# Design review: a nanobody against a Planctomycetia cysteine methyltransferase

The starting design is a 125-residue nanobody that lays its CDR3 across helices and loops of a Planctomycetia cysteine methyltransferase, with CDR2 alongside. All structures and outcomes here are computed predictions, untested by experiment.

Target sequence: MSQLPRTDRKASHSEQPASGTLIQDAVTTAVMKLREGEVVSFGDIARKAGHPRAARAAGAILSKSGDSLPWWRVVYANGHLPPCNPSLQAERLMSEGVQLRGFRVLASPQGRFRSSQSKTDS

Starting design: QVQLVESGGGLVQAGGSLRLSCAASGRTSSLKIMGWFRQAPGKEREFVAAIALSDGNTYYADSVKGRFTISRDNAKNTVYLQMNSLKPEDTAVYYCAAVNMIWIELEDEDDYDYWGQGTQVTVSS

Predicted complex (target, then binder):
Amino acid sequence: MSQLPRTDRKASHSEQPASGTLIQDAVTTAVMKLREGEVVSFGDIARKAGHPRAARAAGAILSKSGDSLPWWRVVYANGHLPPCNPSLQAERLMSEGVQLRGFRVLASPQGRFRSSQSKTDS
Amino acid sequence: QVQLVESGGGLVQAGGSLRLSCAASGRTSSLKIMGWFRQAPGKEREFVAAIALSDGNTYYADSVKGRFTISRDNAKNTVYLQMNSLKPEDTAVYYCAAVNMIWIELEDEDDYDYWGQGTQVTVSS
């Protein structure tokens, strides 16, 4: 009986991952992978989810998630915090080692605004 | 459902100023962000500036920061782009854009739903 081990390995390699075909599931997965101090844009999440034109869908999911997702780690591409709850977002980001000026990210340990990149964003 | 009409373009000498207007009409109460993009001949359309209509926060491309100012008149459903210290490289068709949500990639034209027809700005040396 030689089918089971090879079939399992080949089936895994030959099938497309299901999470890449559903925007909501793919976005949720990409956001859940964000670590403490990792700051990205809505477009970055859409690209990580495999749906690069779905930044608005990512935003809609985050706005409804409450604290079940780390929504505060997602900002505009130029570092500005969205005008939703920027004071709370800034407080959480600062507790994770993110540097801000007002409501704009200058530098973060991980993500789009890592220290080498953040020197050019100021 | 929302219509955007730009005005105020024209020919200006380098170092000069122009003020663009974008009047919104139709179902404007749901608009959240309005902004400006521009397209020079042979180039892709690029972000210039945006304003969040709820609190008036403004956002600028690096190439125009300090020279251009976006502002709004919510009573007239109009946004403005004050362009100072104009350079020949600012020559482009300027487009007004708008969208009904704040959770977007501000600089990505694909995230904006409503567009004006454009107004030509020409800066001569």

Numbering is sequential along each chain and follows no antibody scheme. In CDR3, W103 rests against target F42, G59, S63 and C84, while E105 hydrogen-bonds to target S41 and G43. Binder D110 and D113 form salt bridges with target R53 and R56, respectively. From CDR2, Y59 lies against target Y76 and H80.

Each round mutates the baseline, the best design so far.

## Round 1: Y59K and D110N

The Y59K/D110N variant's predicted affinity sinks far below the baseline. The mutations remove an aromatic ring from target Y76 and H80 and neutralize the charge paired with target R53. No reliable pose emerges, and either loss could be responsible. The starting design stays.

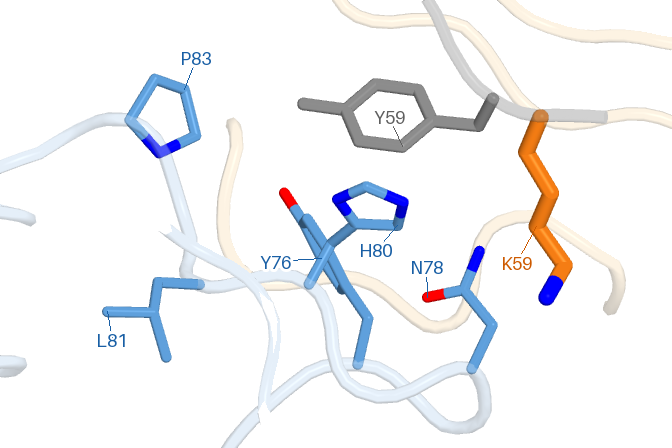
Y59K, with the old side chain gray, the new one orange, and target residues including Y76 and H80 blue. Each close-up shows one of several predicted models, with close polar atoms joined by dashes; only those that persist from model to model count as bonds in the text.

## Round 2: E105G and D113G

If we introduce E105G and D113G, we see much looser predicted binding. Glycine has no side chain to replace E105's hydrogen bonds to target S41 and G43, or D113's salt bridge to target R56. It may also make CDR3 floppier. The variant cannot be placed with confidence and is dropped.

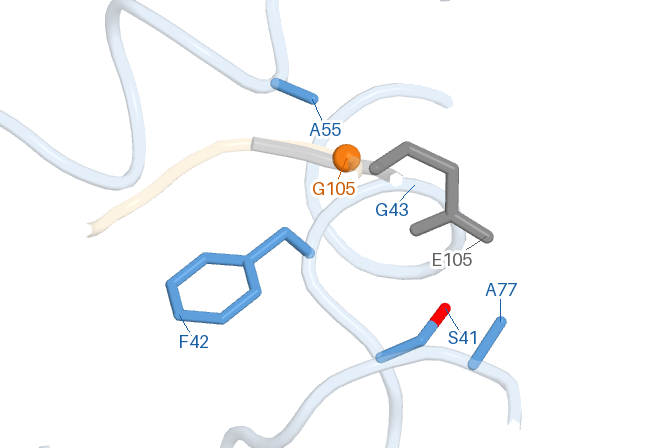
E105G beside target S41, F42 and G43.

## Round 3: D55T and I104F

What D55T and I104F do is boost predicted binding greatly. Binder position 55 still only grazes target P83. Position 104 brushes target F42, R56 and Y76 as before, and now A55.

The clearer gains lie elsewhere: binder N57 meets target P83, Y59 hydrogen-bonds to the target's L81 backbone, and D62 forms a salt bridge with target R104. The pair may subtly reseat the nanobody. Both mutations enter the baseline.

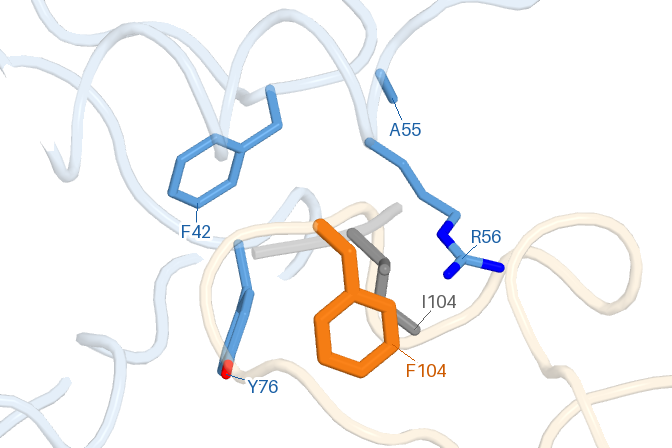
I104F among target F42, A55, R56 and Y76.

## Round 4: N57R and F104L

Think of N57R with F104L as a major downgrade to predicted binding. The long arginine trades target P83 for target F103, and binder W103 loses target P82. L104 keeps the ring's light contacts, so the CDR2 shift is a plausible cause, though lost aromatic bulk could also matter. Neither is kept.

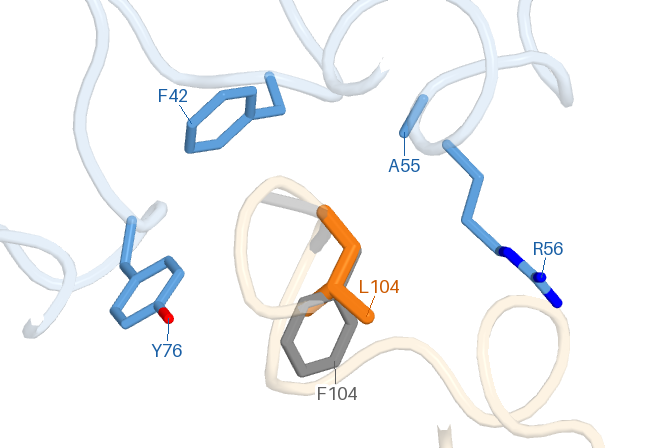
F104L among target F42, A55, R56 and Y76.

## Round 5: A52Y and D111T

The A52Y/D111T variant, modelled with the target, is seemingly a much weaker binder. D111 packs against target R56 and makes a backbone hydrogen bond to it, whereas threonine hardly reaches it. Y52 touches target P83 as alanine does, but binder N57 loses that contact, perhaps through crowding. Binder W103 also loses target L62. The baseline stands.

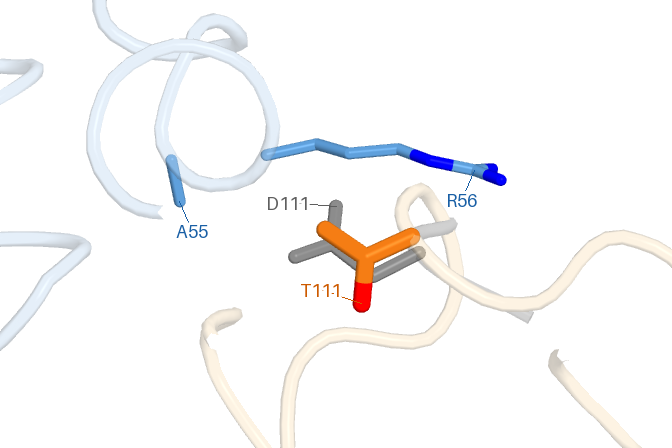
D111T beside target A55 and R56.

## Round 6: I102F and L106S

With I102F and L106S, computed affinity falls far below the baseline. F102 retains the backbone hydrogen bond to target Y76 and the packing on P83 and C84, and S106 still meets target Y76. The contacts do not explain the drop, though the ring may fit poorly or serine may bury too little surface. Both are discarded.

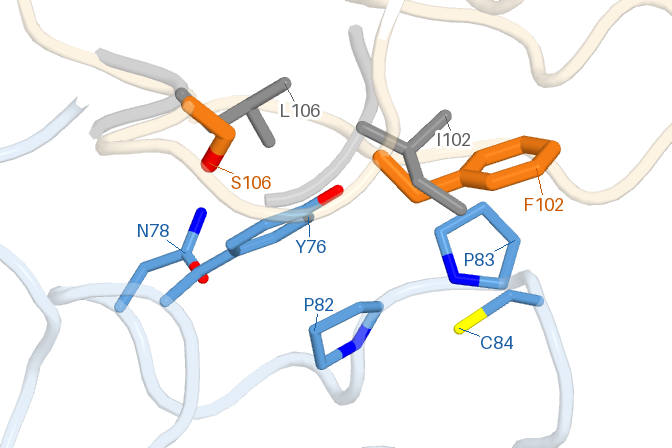
I102F and L106S near target Y76, P83 and C84.

## Round 7: S54R and M101T

Introduce S54R and M101T, and predicted binding tightens. R54 skims target P83, where serine has no lasting contact, and the smaller T101 keeps methionine's contact with target R56. Binder Y59 loses its bond to target L81 and W103 loses target P82, so the gain has no clear explanation in the contacts. Both mutations carry forward.

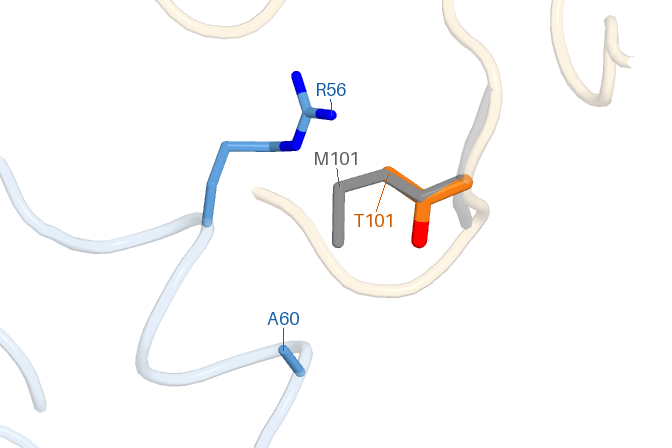
M101T near target R56 and A60.

## Round 8: I102Y and E105I

What I102Y and E105I do, basically, is cut predicted binding sharply. Y102 preserves isoleucine's contacts. In the baseline, E105 hydrogen-bonds to target S41 and the backbones of F42, G43 and A77, whereas I105 merely rests against target F42, G43 and A55. Losing this polar network is the likelier cause, although tyrosine's bulk may contribute. The baseline is unchanged.

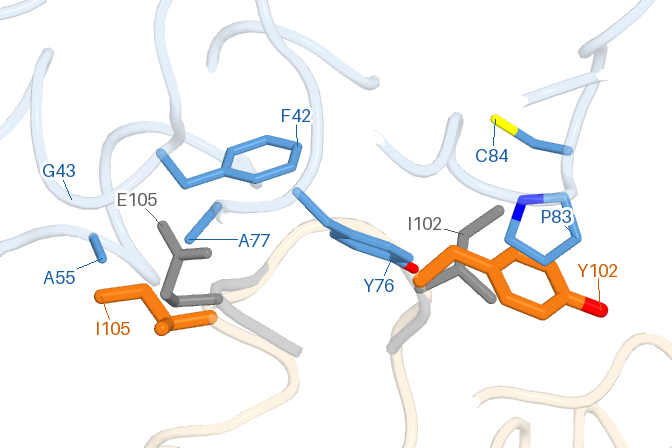
E105I and I102Y with target F42, G43, Y76 and P83.

## Round 9: V99E and F104N

Think of V99E with F104N as a steep downgrade to modelled binding. E99, like valine, only grazes target R56 and gains no salt bridge. Binder position 104 gives up its ring's packing on target Y76 and leans on R56, while binder T101 and D111 lose their packing on that arginine. This rearrangement may account for the cost. Neither is retained.

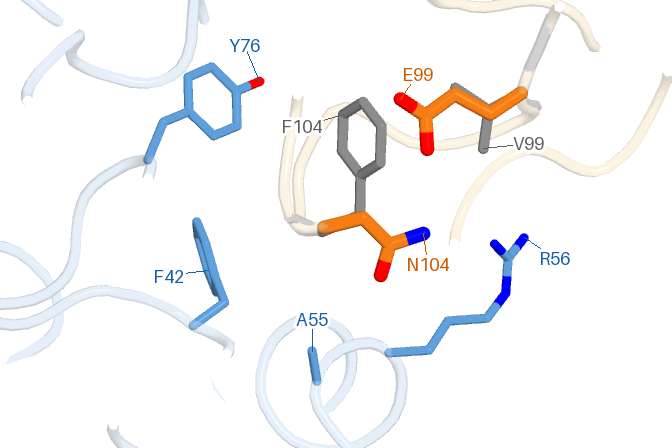
F104N and V99E near target R56 and Y76.

## Round 10: Y59D and E105Q

The Y59D/E105Q variant, as modelled, appears a far weaker binder and has no dependable pose. Aspartate cannot offer tyrosine's broad face to target Y76 and H80. Glutamine can hydrogen-bond, but lacks the negative charge that probably suits the backbone at target F42 and G43. The effects cannot be separated, and both mutations are dropped.

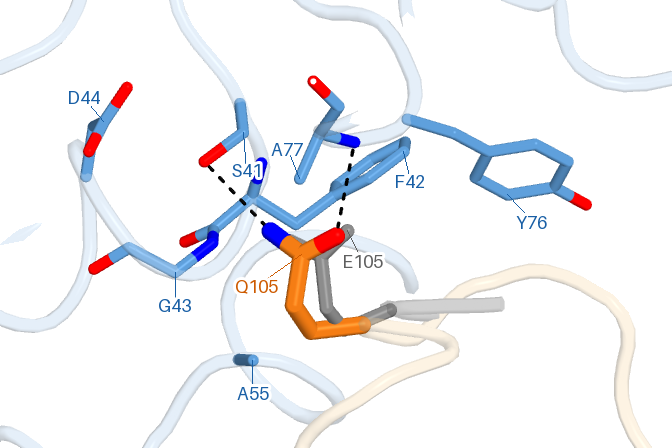
E105Q beside target S41, F42, G43 and A77.

## Round 11: Y59W and L106F

The Y59W/L106F variant's expected affinity lands far below the baseline. Both larger side chains keep their packing partners, and W59 adds target P83. However, binder A52 loses target P83, F104 loses target Y76, and E107 loses its hydrogen bond to target N78. The added bulk may displace these neighbours. The baseline holds.

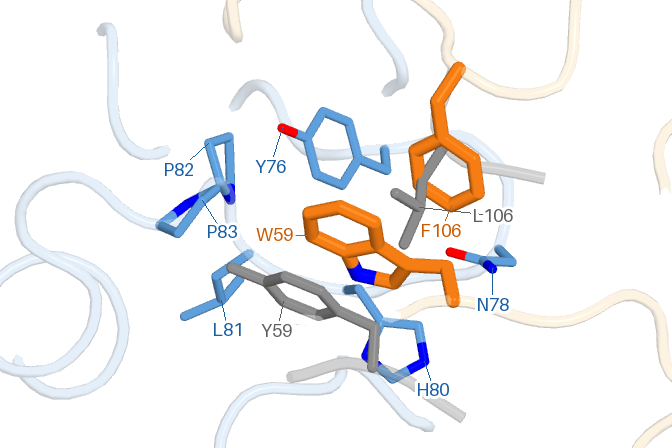
Y59W and L106F around target Y76, N78, H80 and P83.

## Round 12: R54N and D111W

If we introduce R54N and D111W, predicted binding loosens greatly. N54 gives up a faint contact with target P83. W111 keeps the backbone bond to target R56 but packs against R53 and A55 instead. Binder N100 loses its hydrogen bond to target R56, and T101 its packing there, suggesting that a large neutral ring unsettles the polar group around this arginine. Neither is kept.

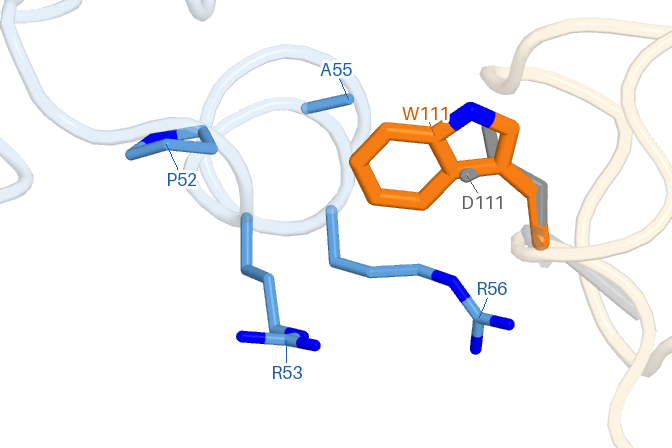
D111W near target R53, A55 and R56, with the old binder laid onto the new pose.

## Round 13: R54K and T101S

What R54K and T101S do is leave predicted binding about where it is. K54 keeps the positive charge without a stable target contact, and S101, a methyl group smaller, only brushes target R56. These small contact losses appear tolerable, but the baseline retains R54 and T101.

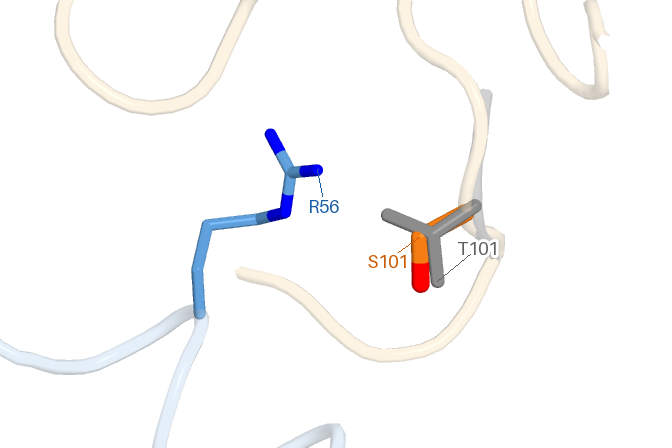
T101S beside target R56.

## Round 14: N57I and I102V

Think of N57I with I102V as an upgrade to predicted binding. I57 replaces a polar amide against target P83 with a hydrocarbon, which plausibly suits the proline ring better. The smaller V102 keeps the backbone bond to target Y76 and the packing on P83 and C84. Binder Y59 also regains its bond to target L81. Both join the baseline, with their individual contributions unresolved.

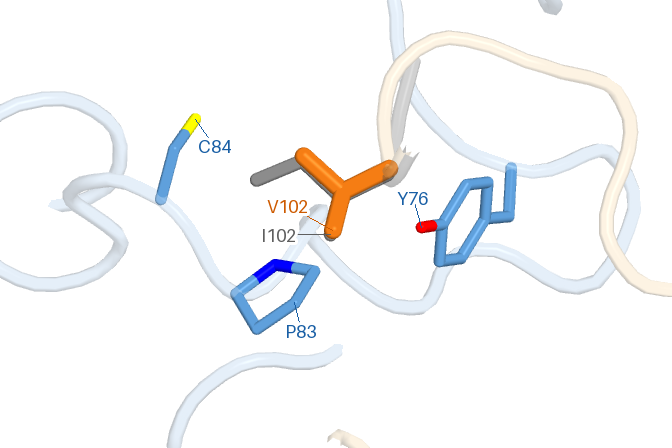
I102V near target Y76, P83 and C84, with the old binder laid onto the new pose.

## Round 15: R54I and L106F

The R54I/L106F variant, modelled in complex, is seemingly a much weaker binder. I54 loses light contacts with target P83 and C84, while F106 adds target N78 to Y76. Binder Y59 loses its bond to target L81, and D62 its salt bridge to target R104. As in round 11, a ring at 106 may push other contacts apart. Both are discarded.

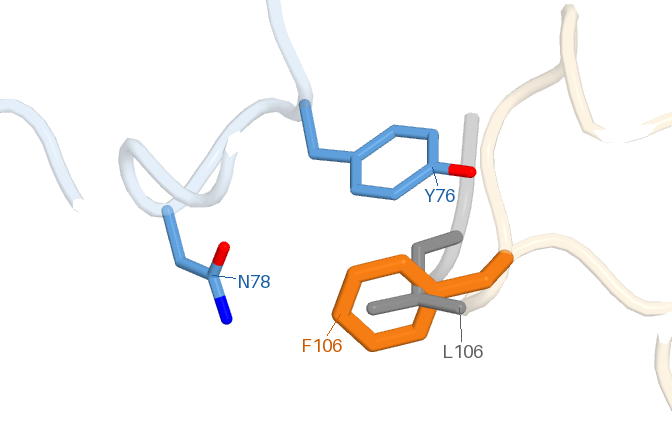
L106F beside target Y76 and N78.

## What the predictions favor

The best design comes from round 14. It carries S54R, D55T, N57I, M101T, I102V and I104F, and is predicted to bind far better than the start, with a confidently modelled interface.

Final design: QVQLVESGGGLVQAGGSLRLSCAASGRTSSLKIMGWFRQAPGKEREFVAAIALRTGITYYADSVKGRFTISRDNAKNTVYLQMNSLKPEDTAVYYCAAVNTVWFELEDEDDYDYWGQGTQVTVSS

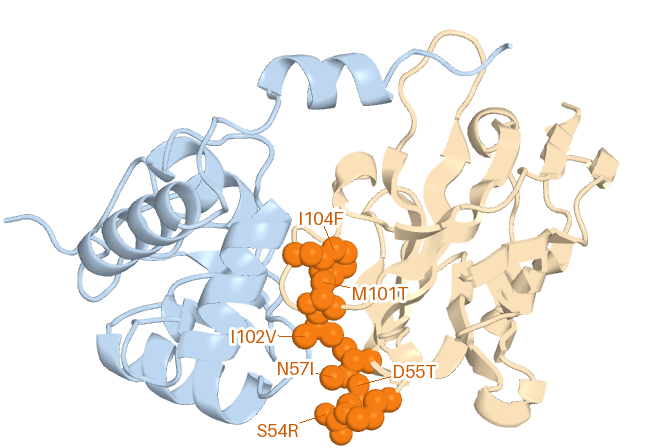
The final complex, with the target pale blue, the binder pale orange and the mutated side chains as orange spheres.

The predictions favor a closely fitted hydrophobic core in CDR3. Binder W103, never varied, contacts target F42, G59, L62, S63, W71 and C84. Around it, the favored residues are a compact aliphatic at 102 against target P83 and C84, and phenylalanine at 104 and leucine at 106 against target Y76. CDR2 extends this surface with tyrosine at 59 on target Y76 and H80, and alanine at 52 and isoleucine at 57 on target P83.

Polar contacts surround that core. The predictions favor glutamate at 105 for target S41 and the nearby backbone, and aspartates at 111 and 113 for target R56, assisted by binder N100 and T101. Binder D62 pairs with target R104, and E107 with target N78. Arginine or lysine appears acceptable at binder position 54.

Because every round pairs two mutations, preferences at single positions remain inferences. On that basis, avoid aromatic rings at binder positions 52, 102 and 106, replacing Y59 or F104, and removing the acids at 105, 110, 111 and 113.